User: The target is a putative DNA-binding protein of the MmcQ/YjbR family, from Actinomycetes. Its site spans strands and loops that mix hydrophobic and charged residues, and the binder is an antibody Fv.

Target: MLSGEQLQQIARRTADSPPGVSNGRPFTQTLDVYKVTDKVFLIVTDDPDELVITVKAEPDHGSALRREHPTITRGRYPDKDHWVSVGAGSGIGEDLIEDLVEGSYQRVRDALPRKEQPDST

Starting Fv: VH: EVQLVQSGAEVKKPGSSVKVSCKASGGDTSIKILSWVRQAPGQGLEWMGGIFDNYGAINYAQKFQGRVTITADESTSTAYMELSSLRSEDTAVYYCARAASEDNAVLLESWGQGTLVTVSS VL: NFMLTQPHSVSESPGKTVTISCTRSSGSIRKLYVYWYQQRPGSAPTTVIYRNSNRPSGVPDRFSGSIDSSSNSASLTISGLKTEDEADYYCQSLDYRTFRYVFGGGTKLTVL

Folding the sequences together gives this model.
């Protein structure tokens, strides 16, 4: 079972792989915010008391994830149906984290105006 | 230098709605990250909600959820706040305030002049 | 969710130093960025400190901000007080668990 730190490390390296990604802490010292172009697709909450990631997911997919995984909850933001927060737990493996981060990146990228989308390498 | 210019003072009856506008002019006229803050007579500042376009969201304070609607028109660089079901307790000066940048999004750097809304029977 | 608590008022003489506290009710102040605003009567607020300790251009260096983990508070310190510093001062931050802004209750500074 991955620790909260390990799940966040996987999320960060997955997020850094595709083009057009930057990160910073625009809101608070404990939220490391990853953007494609200028839109958020991943938030790493590196608060030692609550090590989670938050990613964009389709509402039906998010619902299925929450039913299957006790440590996956609705995202912390006003658009709670389109975001999930993921903490360490049974079944929260490396492949799942990679898939969720990649999926979030692709959904946010595809919603940008086409000329603002980064080119694939 | 950007200036935020708000619509004029309004006198309203209880149960009605008010819509306050906030136009950015001069310099950078972006309104992509912009908040509404009110101040009742003799009271402190109270955040009502804001636009966080870099996240694709508009977020509201829990106290105002369901009564406040915040919108923006990028083509005119104008944000709007509509407060419905007005009560005498809603008598206040309403400010719009714009974030410094996407990388310093919590700082309310530029403020409008304020709009007095008086709710009386 | 948390509150930011400020003293209702502080006063001090011209030329002296005043400190205005901003105490976080629950959770650690070190996890926040804290912002400070000055508001004169009849005017909109203006920024005096952002991200704990930074001054915007045009704000005198006698204004400083700090964080004290032991008291779980942020502080605005104004040295060399001038009569034009008489104003209301607000601290502000973000509640990252709800993604909502939080203002302190405000502090009236009187310069006598």
């Amino acid at each position: 079972m991955l620790s909260g730190e390990q799940l966040q490390q996987i999320a960060r390296r997955t997020a850094d792989s595709p083009p057009g990604v930057s990160n910073g802490r625009p809101f608070t010292q404990t939220l490391d915010v990853y953007k494609v172009t200028d839109k958020v697709f991943l938030i790493v909450t590196d608060d030692p008391d609550e090590l989670v990631i938050t990613v964009k997911a389709e509402p039906d997919h998010g619902s299925a994830l929450r039913r299957e995984h006790p440590t996956i909850t609705r995202g912390r933001y006003p658009d709670k149906d389109h975001w999930v927060s993921v903490g360490a737990g049974s079944g929260i493996g490396e492949d799942l984290i990679e898939d969720l981060v990649e999926g979030s990146y692709q959904r946010v990228r595809d919603a940008l105006p086409r000329k603002e989308q980064p080119d694939s390498t | 230098e950007v200036q935020l210019v708000q619509s004029g003072a309004e006198v309203k009856k209880p149960g009605s709605s008010v819509k306050v506008s906030c136009k950015a002019s001069g310099g950078d006229t972006s309104i992509k990250i912009l908040s509404w803050v009110r101040q009742a007579p003799g009271q402190g500042l109270e955040w009502m909600g804001g636009i966080f376009d870099n996240y694709g969201a508009i977020n509201y304070a829990q106290k105002f959820q369901g009564r406040v609607t915040i919108t923006a028109d990028e083509s005119t660089s104008t944000a709007y706040m509509e407060l419905s079901s007005l009560r005498s307790e809603d008598t206040a000066v309403y400010y719009c305030a714009r974030a410094a940048s996407e990388d310093n999004a919590v700082l309310l750097e530029s403020w409008g002049q304020g709009t007095l809304v008086t709710v009386s029977s | 969710n948390f509150m930011l608590t400020q003293p209702h008022s502080v006063s001090e003489s011209p030329g002296k130093t005043v400190t205005i506290s901003c105490t976080r009710s629950s959770g650690s102040i070190r996890k926040l960025y804290v912002y400070w605003y000055q508001q004169r009567p009849g005017s909109a607020p203006t920024t005096v400190i952002y991200r704990n300790s930074n001054r915007p251009s045009g704000v005198p260096d006698r204004f400083s901000g700090s964080i004290d983990s032991s008291s779980n508070s942020a502080s605005l310190t104004i040295s060399g007080l001038k009569t034009e510093d008489e104003a209301d001062y607000y601290c502000q931050s973000l509640d990252y668990r709800t993604f909502r802004y939080v203002f302190g209750g405000g502090t009236k500074l009187t310069v006598l």

How should I read the comparisons?

Expert: All structures and binding outcomes here come from a predictive model, not from measurement. Each candidate is made from, and compared with, the current lead. Binder residues carry HC or LC, for heavy or light chain, and unlabelled residues are the target's. Numbering is sequential along each chain.

User: What does HC Tyr55 to Leu do?

Expert: This CDR-H2 tyrosine rests against Val40 and Ile43. The candidate ranks higher and becomes the current lead. Leucine keeps only Val40, while LC Leu94 gains contact with Thr28. The bulky ring may fit poorly here.

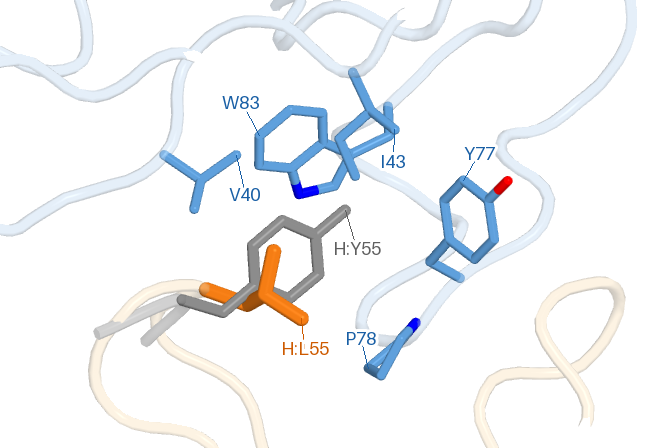
HC Tyr55 to Leu near Val40 and Ile43, with the old side chain gray, the new one orange and target residues blue. Each close-up shows one of several predicted models, with close polar atoms joined by dashes; the text counts only contacts that most of the models share.

User: And LC Arg30 to Phe?

Expert: In CDR-L1, this arginine hydrogen-bonds to Gln29 through its backbone. Predicted binding is about the same, so the current lead stays. Phenylalanine only grazes Gln29, suggesting that neither side chain contributes much.

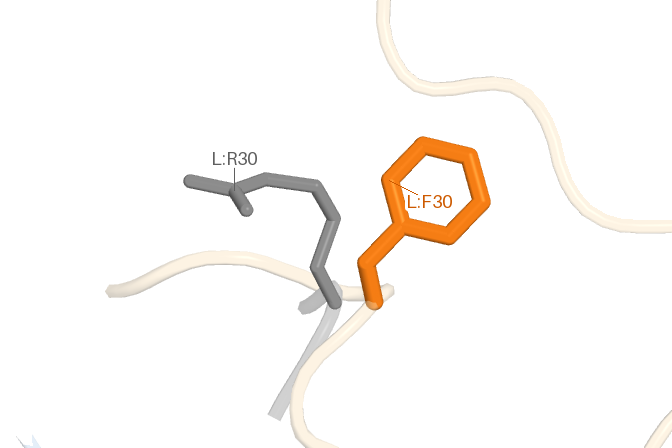
LC Arg30 to Phe, with no target residue close enough to draw.

User: What about HC Leu55 to Asp?

Expert: The leucine touches Val40. The substitution is predicted to boost binding and is carried forward. Aspartate finds no stable partner, but HC Phe52 now meets Pro78, and HC Asn54 loses its backbone hydrogen bond with Val40. A small polar residue may let the loop settle differently.

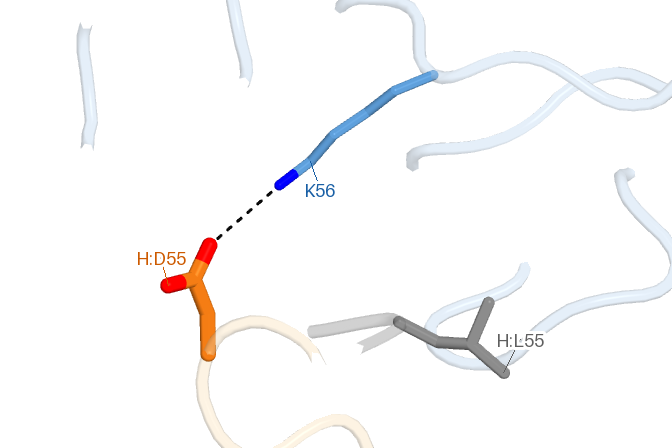
HC Leu55 to Asp near Lys56, with the old binder overlaid on the new pose.

User: How does HC Ala57 to Tyr fare?

Expert: The alanine sits against Pro78. This candidate ranks lower. Tyrosine contacts Asp79 instead, and LC Leu94 loses Thr28. There is probably too little room for a ring beside this target loop.

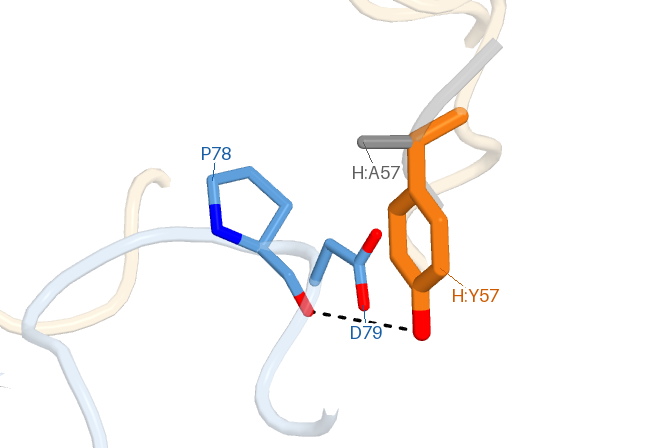
HC Ala57 to Tyr beside Pro78 and Asp79.

User: And HC Asp53 to Glu?

Expert: In the current lead, the aspartate's backbone hydrogen-bonds to Tyr77. The ranking is essentially unchanged, and aspartate stays. Glutamate touches Lys39, Val40 and Tyr77, hydrogen-bonding to Tyr77 and the Val40 backbone. These added contacts bring no evident benefit.

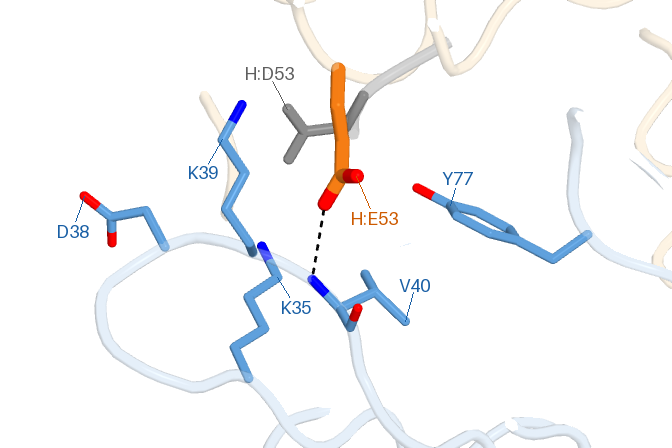
HC Asp53 to Glu among Lys39, Val40 and Tyr77.

User: What happens with LC Tyr96 to Thr?

Expert: This CDR-L3 tyrosine lies against Thr28, Thr30 and Leu31 and hydrogen-bonds to Asp47. The substitution is predicted to diminish binding. Threonine keeps only Thr28 and Leu31, and LC Leu94 loses Thr28. Its hydroxyl apparently sits on too short a side chain to reach Asp47.

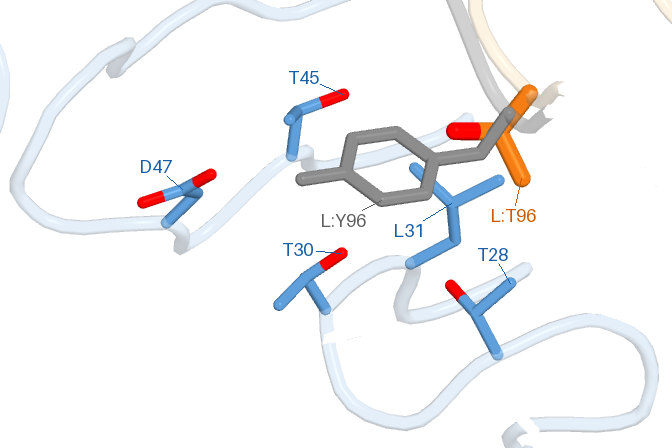
LC Tyr96 to Thr near Thr28, Thr30, Leu31 and Asp47.

User: HC Asn59 to Ile?

Expert: The asparagine leans on Pro78. The candidate ranks lower. Isoleucine touches the same proline, so the contacts do not explain the drop.

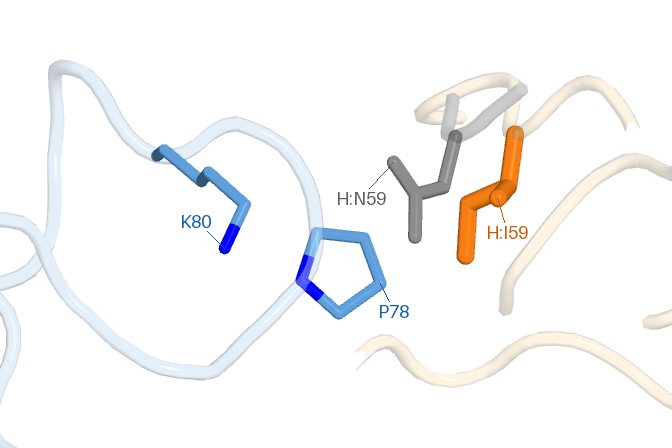
HC Asn59 to Ile near Pro78 and Lys80.

User: What about LC Leu94 to Phe?

Expert: The leucine contacts Phe27 and Thr28. Phenylalanine is predicted to diminish binding. It keeps both partners, but LC Tyr96 gains Thr45 while LC Phe99 loses Leu31, so the larger ring may disturb its neighbours.

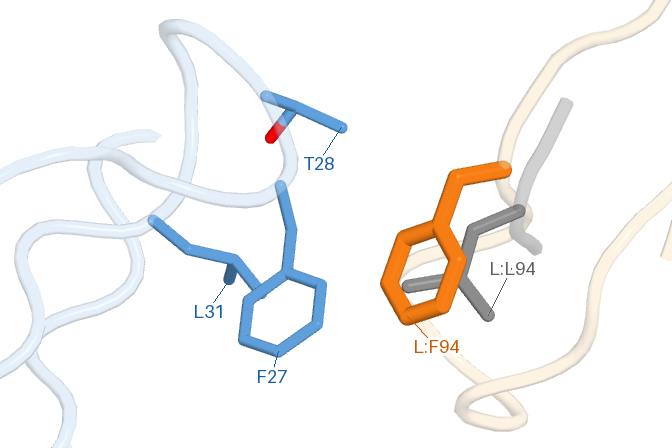
LC Leu94 to Phe beside Phe27, Thr28 and Leu31.

User: And LC Arg97 to Ala?

Expert: The arginine forms salt bridges with Asp47 and Glu50, though it lies near the similarly charged Arg76. This candidate ranks lower. Alanine merely brushes Arg76. Losing the bridges seems to outweigh both the relief from repulsion and a new bridge between HC Glu102 and Lys35.

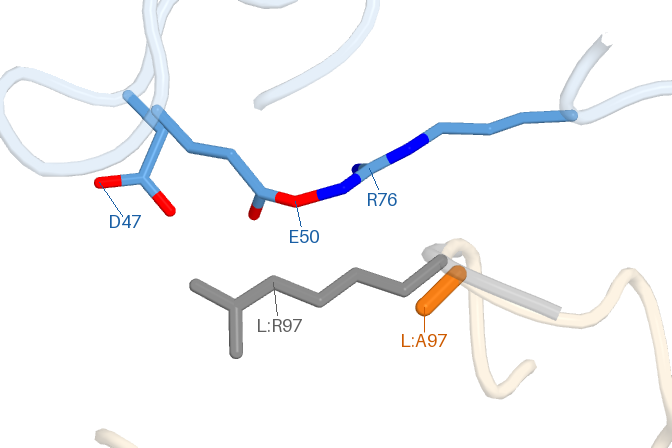
LC Arg97 to Ala near Asp47, Glu50 and Arg76.

User: How does LC Phe99 to Trp do?

Expert: The phenylalanine nestles among Phe27, Leu31, Tyr77 and Pro78. The substitution is predicted to diminish binding. Tryptophan keeps these, adding Ile43 and a hydrogen bond to the Arg76 backbone, while LC Lys31 loses its packing against Asp47. The extra bulk may strain the fit.

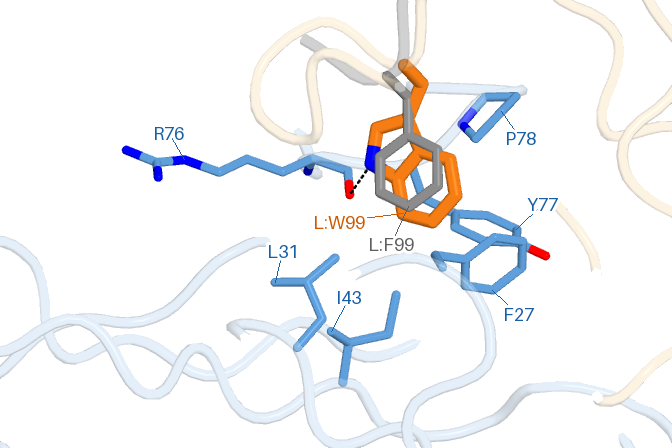
LC Phe99 to Trp among Phe27, Leu31, Ile43, Arg76, Tyr77 and Pro78.

User: What about LC Arg97 to Phe?

Expert: The arginine, again, pairs with Asp47 and Glu50. The candidate ranks lower. Phenylalanine lies against Arg76, and LC Leu94 loses Thr28. Together with alanine, this suggests that the position needs positive charge more than bulk.

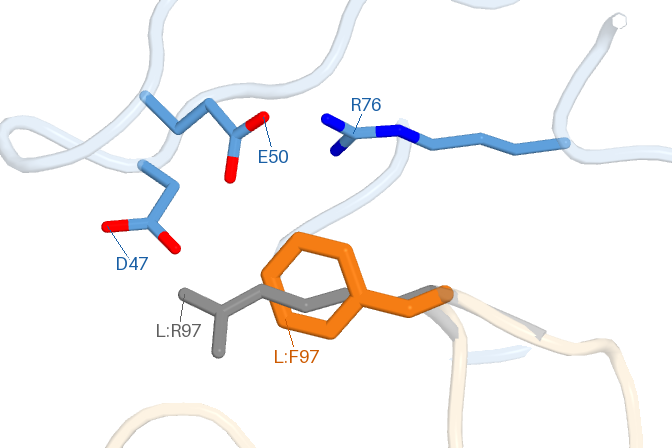
LC Arg97 to Phe near Asp47, Glu50 and Arg76.

User: And HC Ala57 to Gly?

Expert: The alanine touches Pro78. This candidate ranks higher and becomes the current lead. Glycine only skims Pro78 and Asp79. Given the tyrosine result, the loop probably benefits from less bulk here, or from glycine's backbone freedom.

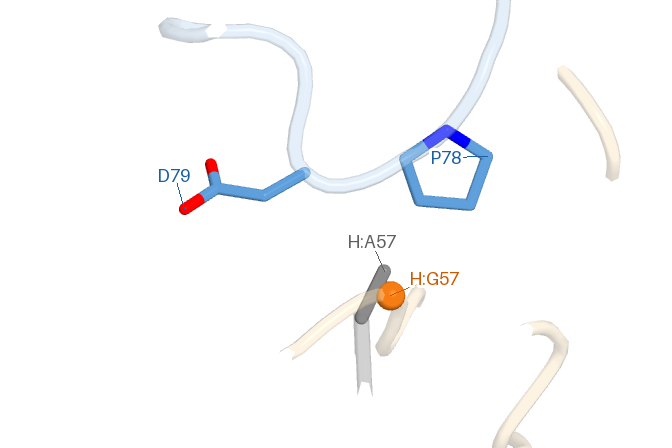
HC Ala57 to Gly beside Pro78 and Asp79.

User: What does LC Tyr33 to Ile do?

Expert: The tyrosine spans Phe27, Thr28 and Gln29. Isoleucine is predicted to diminish binding. It misses Phe27, and the backbone hydrogen bonds from LC Arg30 to Gln29 and LC Lys31 to Thr30 disappear. The ring may both cover Phe27 and help position CDR-L1.

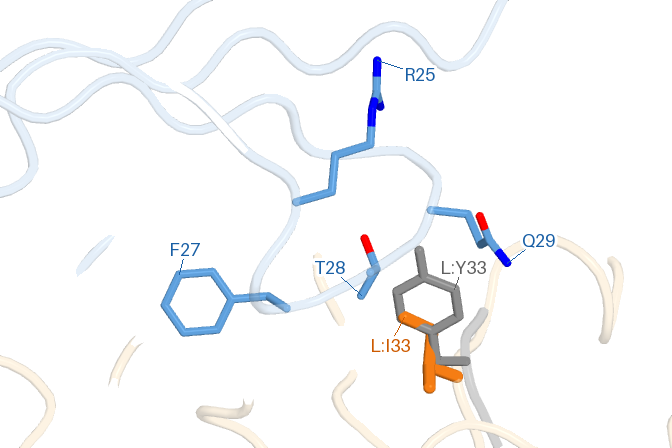
LC Tyr33 to Ile near Phe27, Thr28 and Gln29.

User: HC Gly56 to Val?

Expert: The glycine has only glancing contact with Asp79. The candidate ranks far lower. Valine meets Val40 and Pro78 and makes a backbone hydrogen bond with Asp79, but hydrogen bonds from HC Asn54 to Lys39, HC Glu102 to Lys35 and LC Lys31 to Thr30 are lost. A branched side chain likely reshapes the loop and shifts the binder.

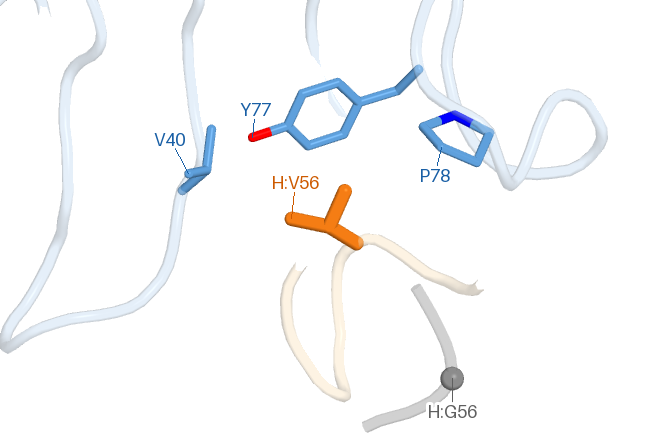
HC Gly56 to Val near Val40, Tyr77 and Pro78, with the old binder overlaid on the new pose.

User: How about LC Tyr96 to Leu?

Expert: The tyrosine still contacts Thr28, Thr30 and Leu31 and hydrogen-bonds to Asp47. The substitution is predicted to diminish binding sharply. Like threonine, leucine retains only Thr28 and Leu31, and here LC Phe99 also loses Ile43. Hydrophobicity alone seems unable to replace a long ring tipped with a hydroxyl.

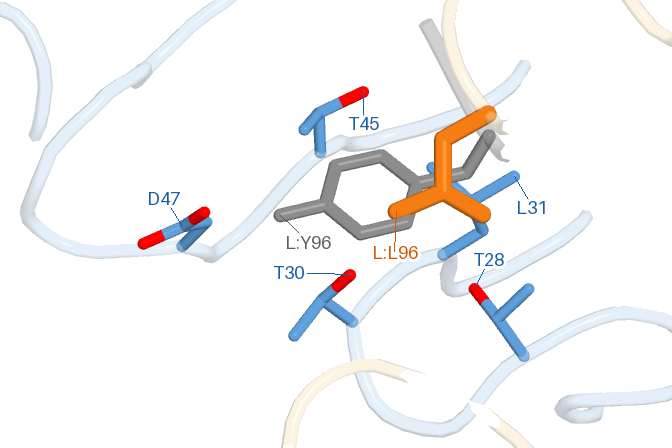
LC Tyr96 to Leu near Thr28, Thr30, Leu31 and Asp47.

User: And LC Lys31 to Val?

Expert: The lysine forms salt bridges with Asp47 and Asp49, and its backbone hydrogen-bonds to Thr30. This candidate ranks lower. Valine touches Thr30 and makes a backbone hydrogen bond with Gln29, which probably cannot make up for the lost charge pairing.

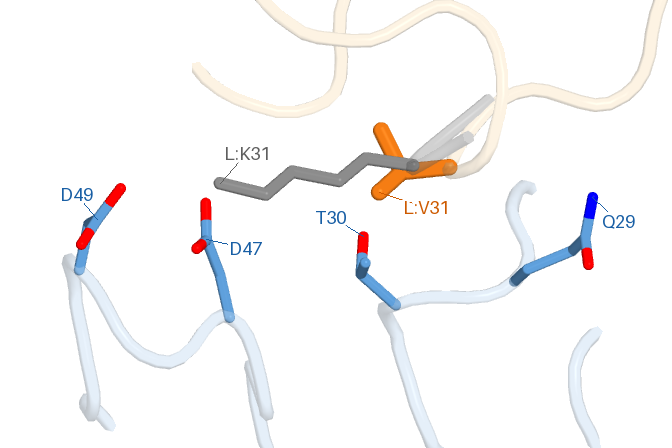
LC Lys31 to Val near Gln29, Thr30, Asp47 and Asp49.

User: What happens with LC Phe99 to Leu?

Expert: In the current lead, the ring contacts Phe27, Leu31, Ile43, Tyr77 and Pro78. The candidate ranks far lower. Leucine reaches only Tyr77 and Pro78, and a salt bridge that HC Asp55 by now makes with Lys56 is lost. Leucine appears to underfill a hydrophobic patch that tryptophan may crowd.

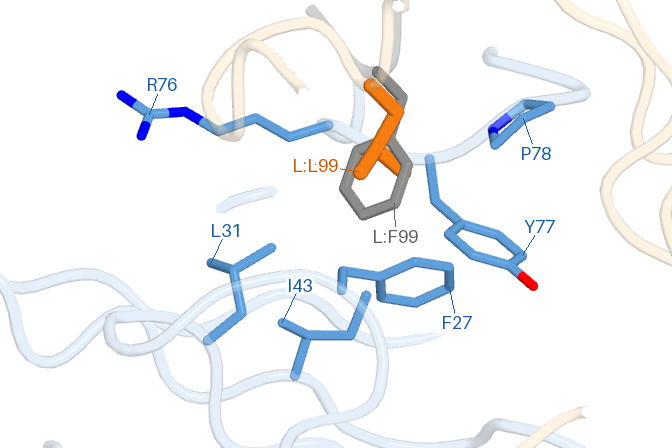
LC Phe99 to Leu among Phe27, Leu31, Ile43, Tyr77 and Pro78.

User: Which design ranks highest overall?

Expert: It carries HC Tyr55 to Asp, reached by way of leucine, and HC Ala57 to Gly. It ranks far higher than the start, and its interface is predicted with confidence.

Its sequence: VH: EVQLVQSGAEVKKPGSSVKVSCKASGGDTSIKILSWVRQAPGQGLEWMGGIFDNDGGINYAQKFQGRVTITADESTSTAYMELSSLRSEDTAVYYCARAASEDNAVLLESWGQGTLVTVSS VL: NFMLTQPHSVSESPGKTVTISCTRSSGSIRKLYVYWYQQRPGSAPTTVIYRNSNRPSGVPDRFSGSIDSSSNSASLTISGLKTEDEADYYCQSLDYRTFRYVFGGGTKLTVL

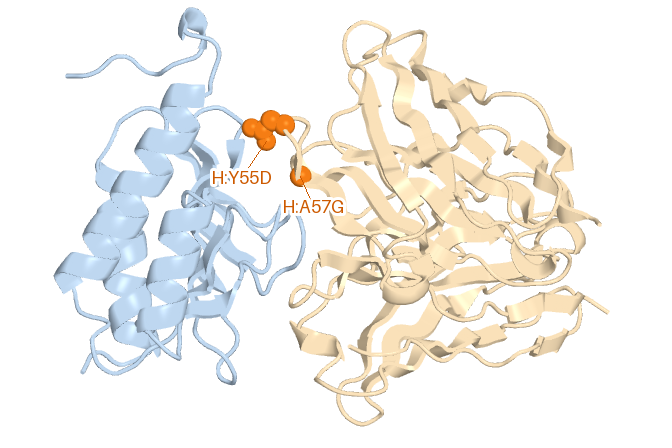
The whole final complex, with the target pale blue, the binder pale orange and the changes at HC Asp55 and HC Gly57 as orange spheres.

User: What does this target want from a binder?

Expert: The predictions favor a core of light-chain aromatics: LC Phe99 on the hydrophobic patch around Phe27, Leu31 and Tyr77, LC Tyr33 along Phe27 to Gln29, and LC Tyr96 reaching Asp47. Beside them, LC Leu94 is preferred to a ring. They also favor positive charges facing the acidic loop, with LC Lys31 at Asp47 and Asp49 and LC Arg97 at Glu50.

In CDR-H2 they favor small or polar residues: HC Asp55 near Lys56, and HC Gly56, HC Gly57 and HC Asn59 along the Pro78 loop. They argue against adding bulk there, removing those light-chain charges or resizing the core aromatics, even when a substitution adds contacts.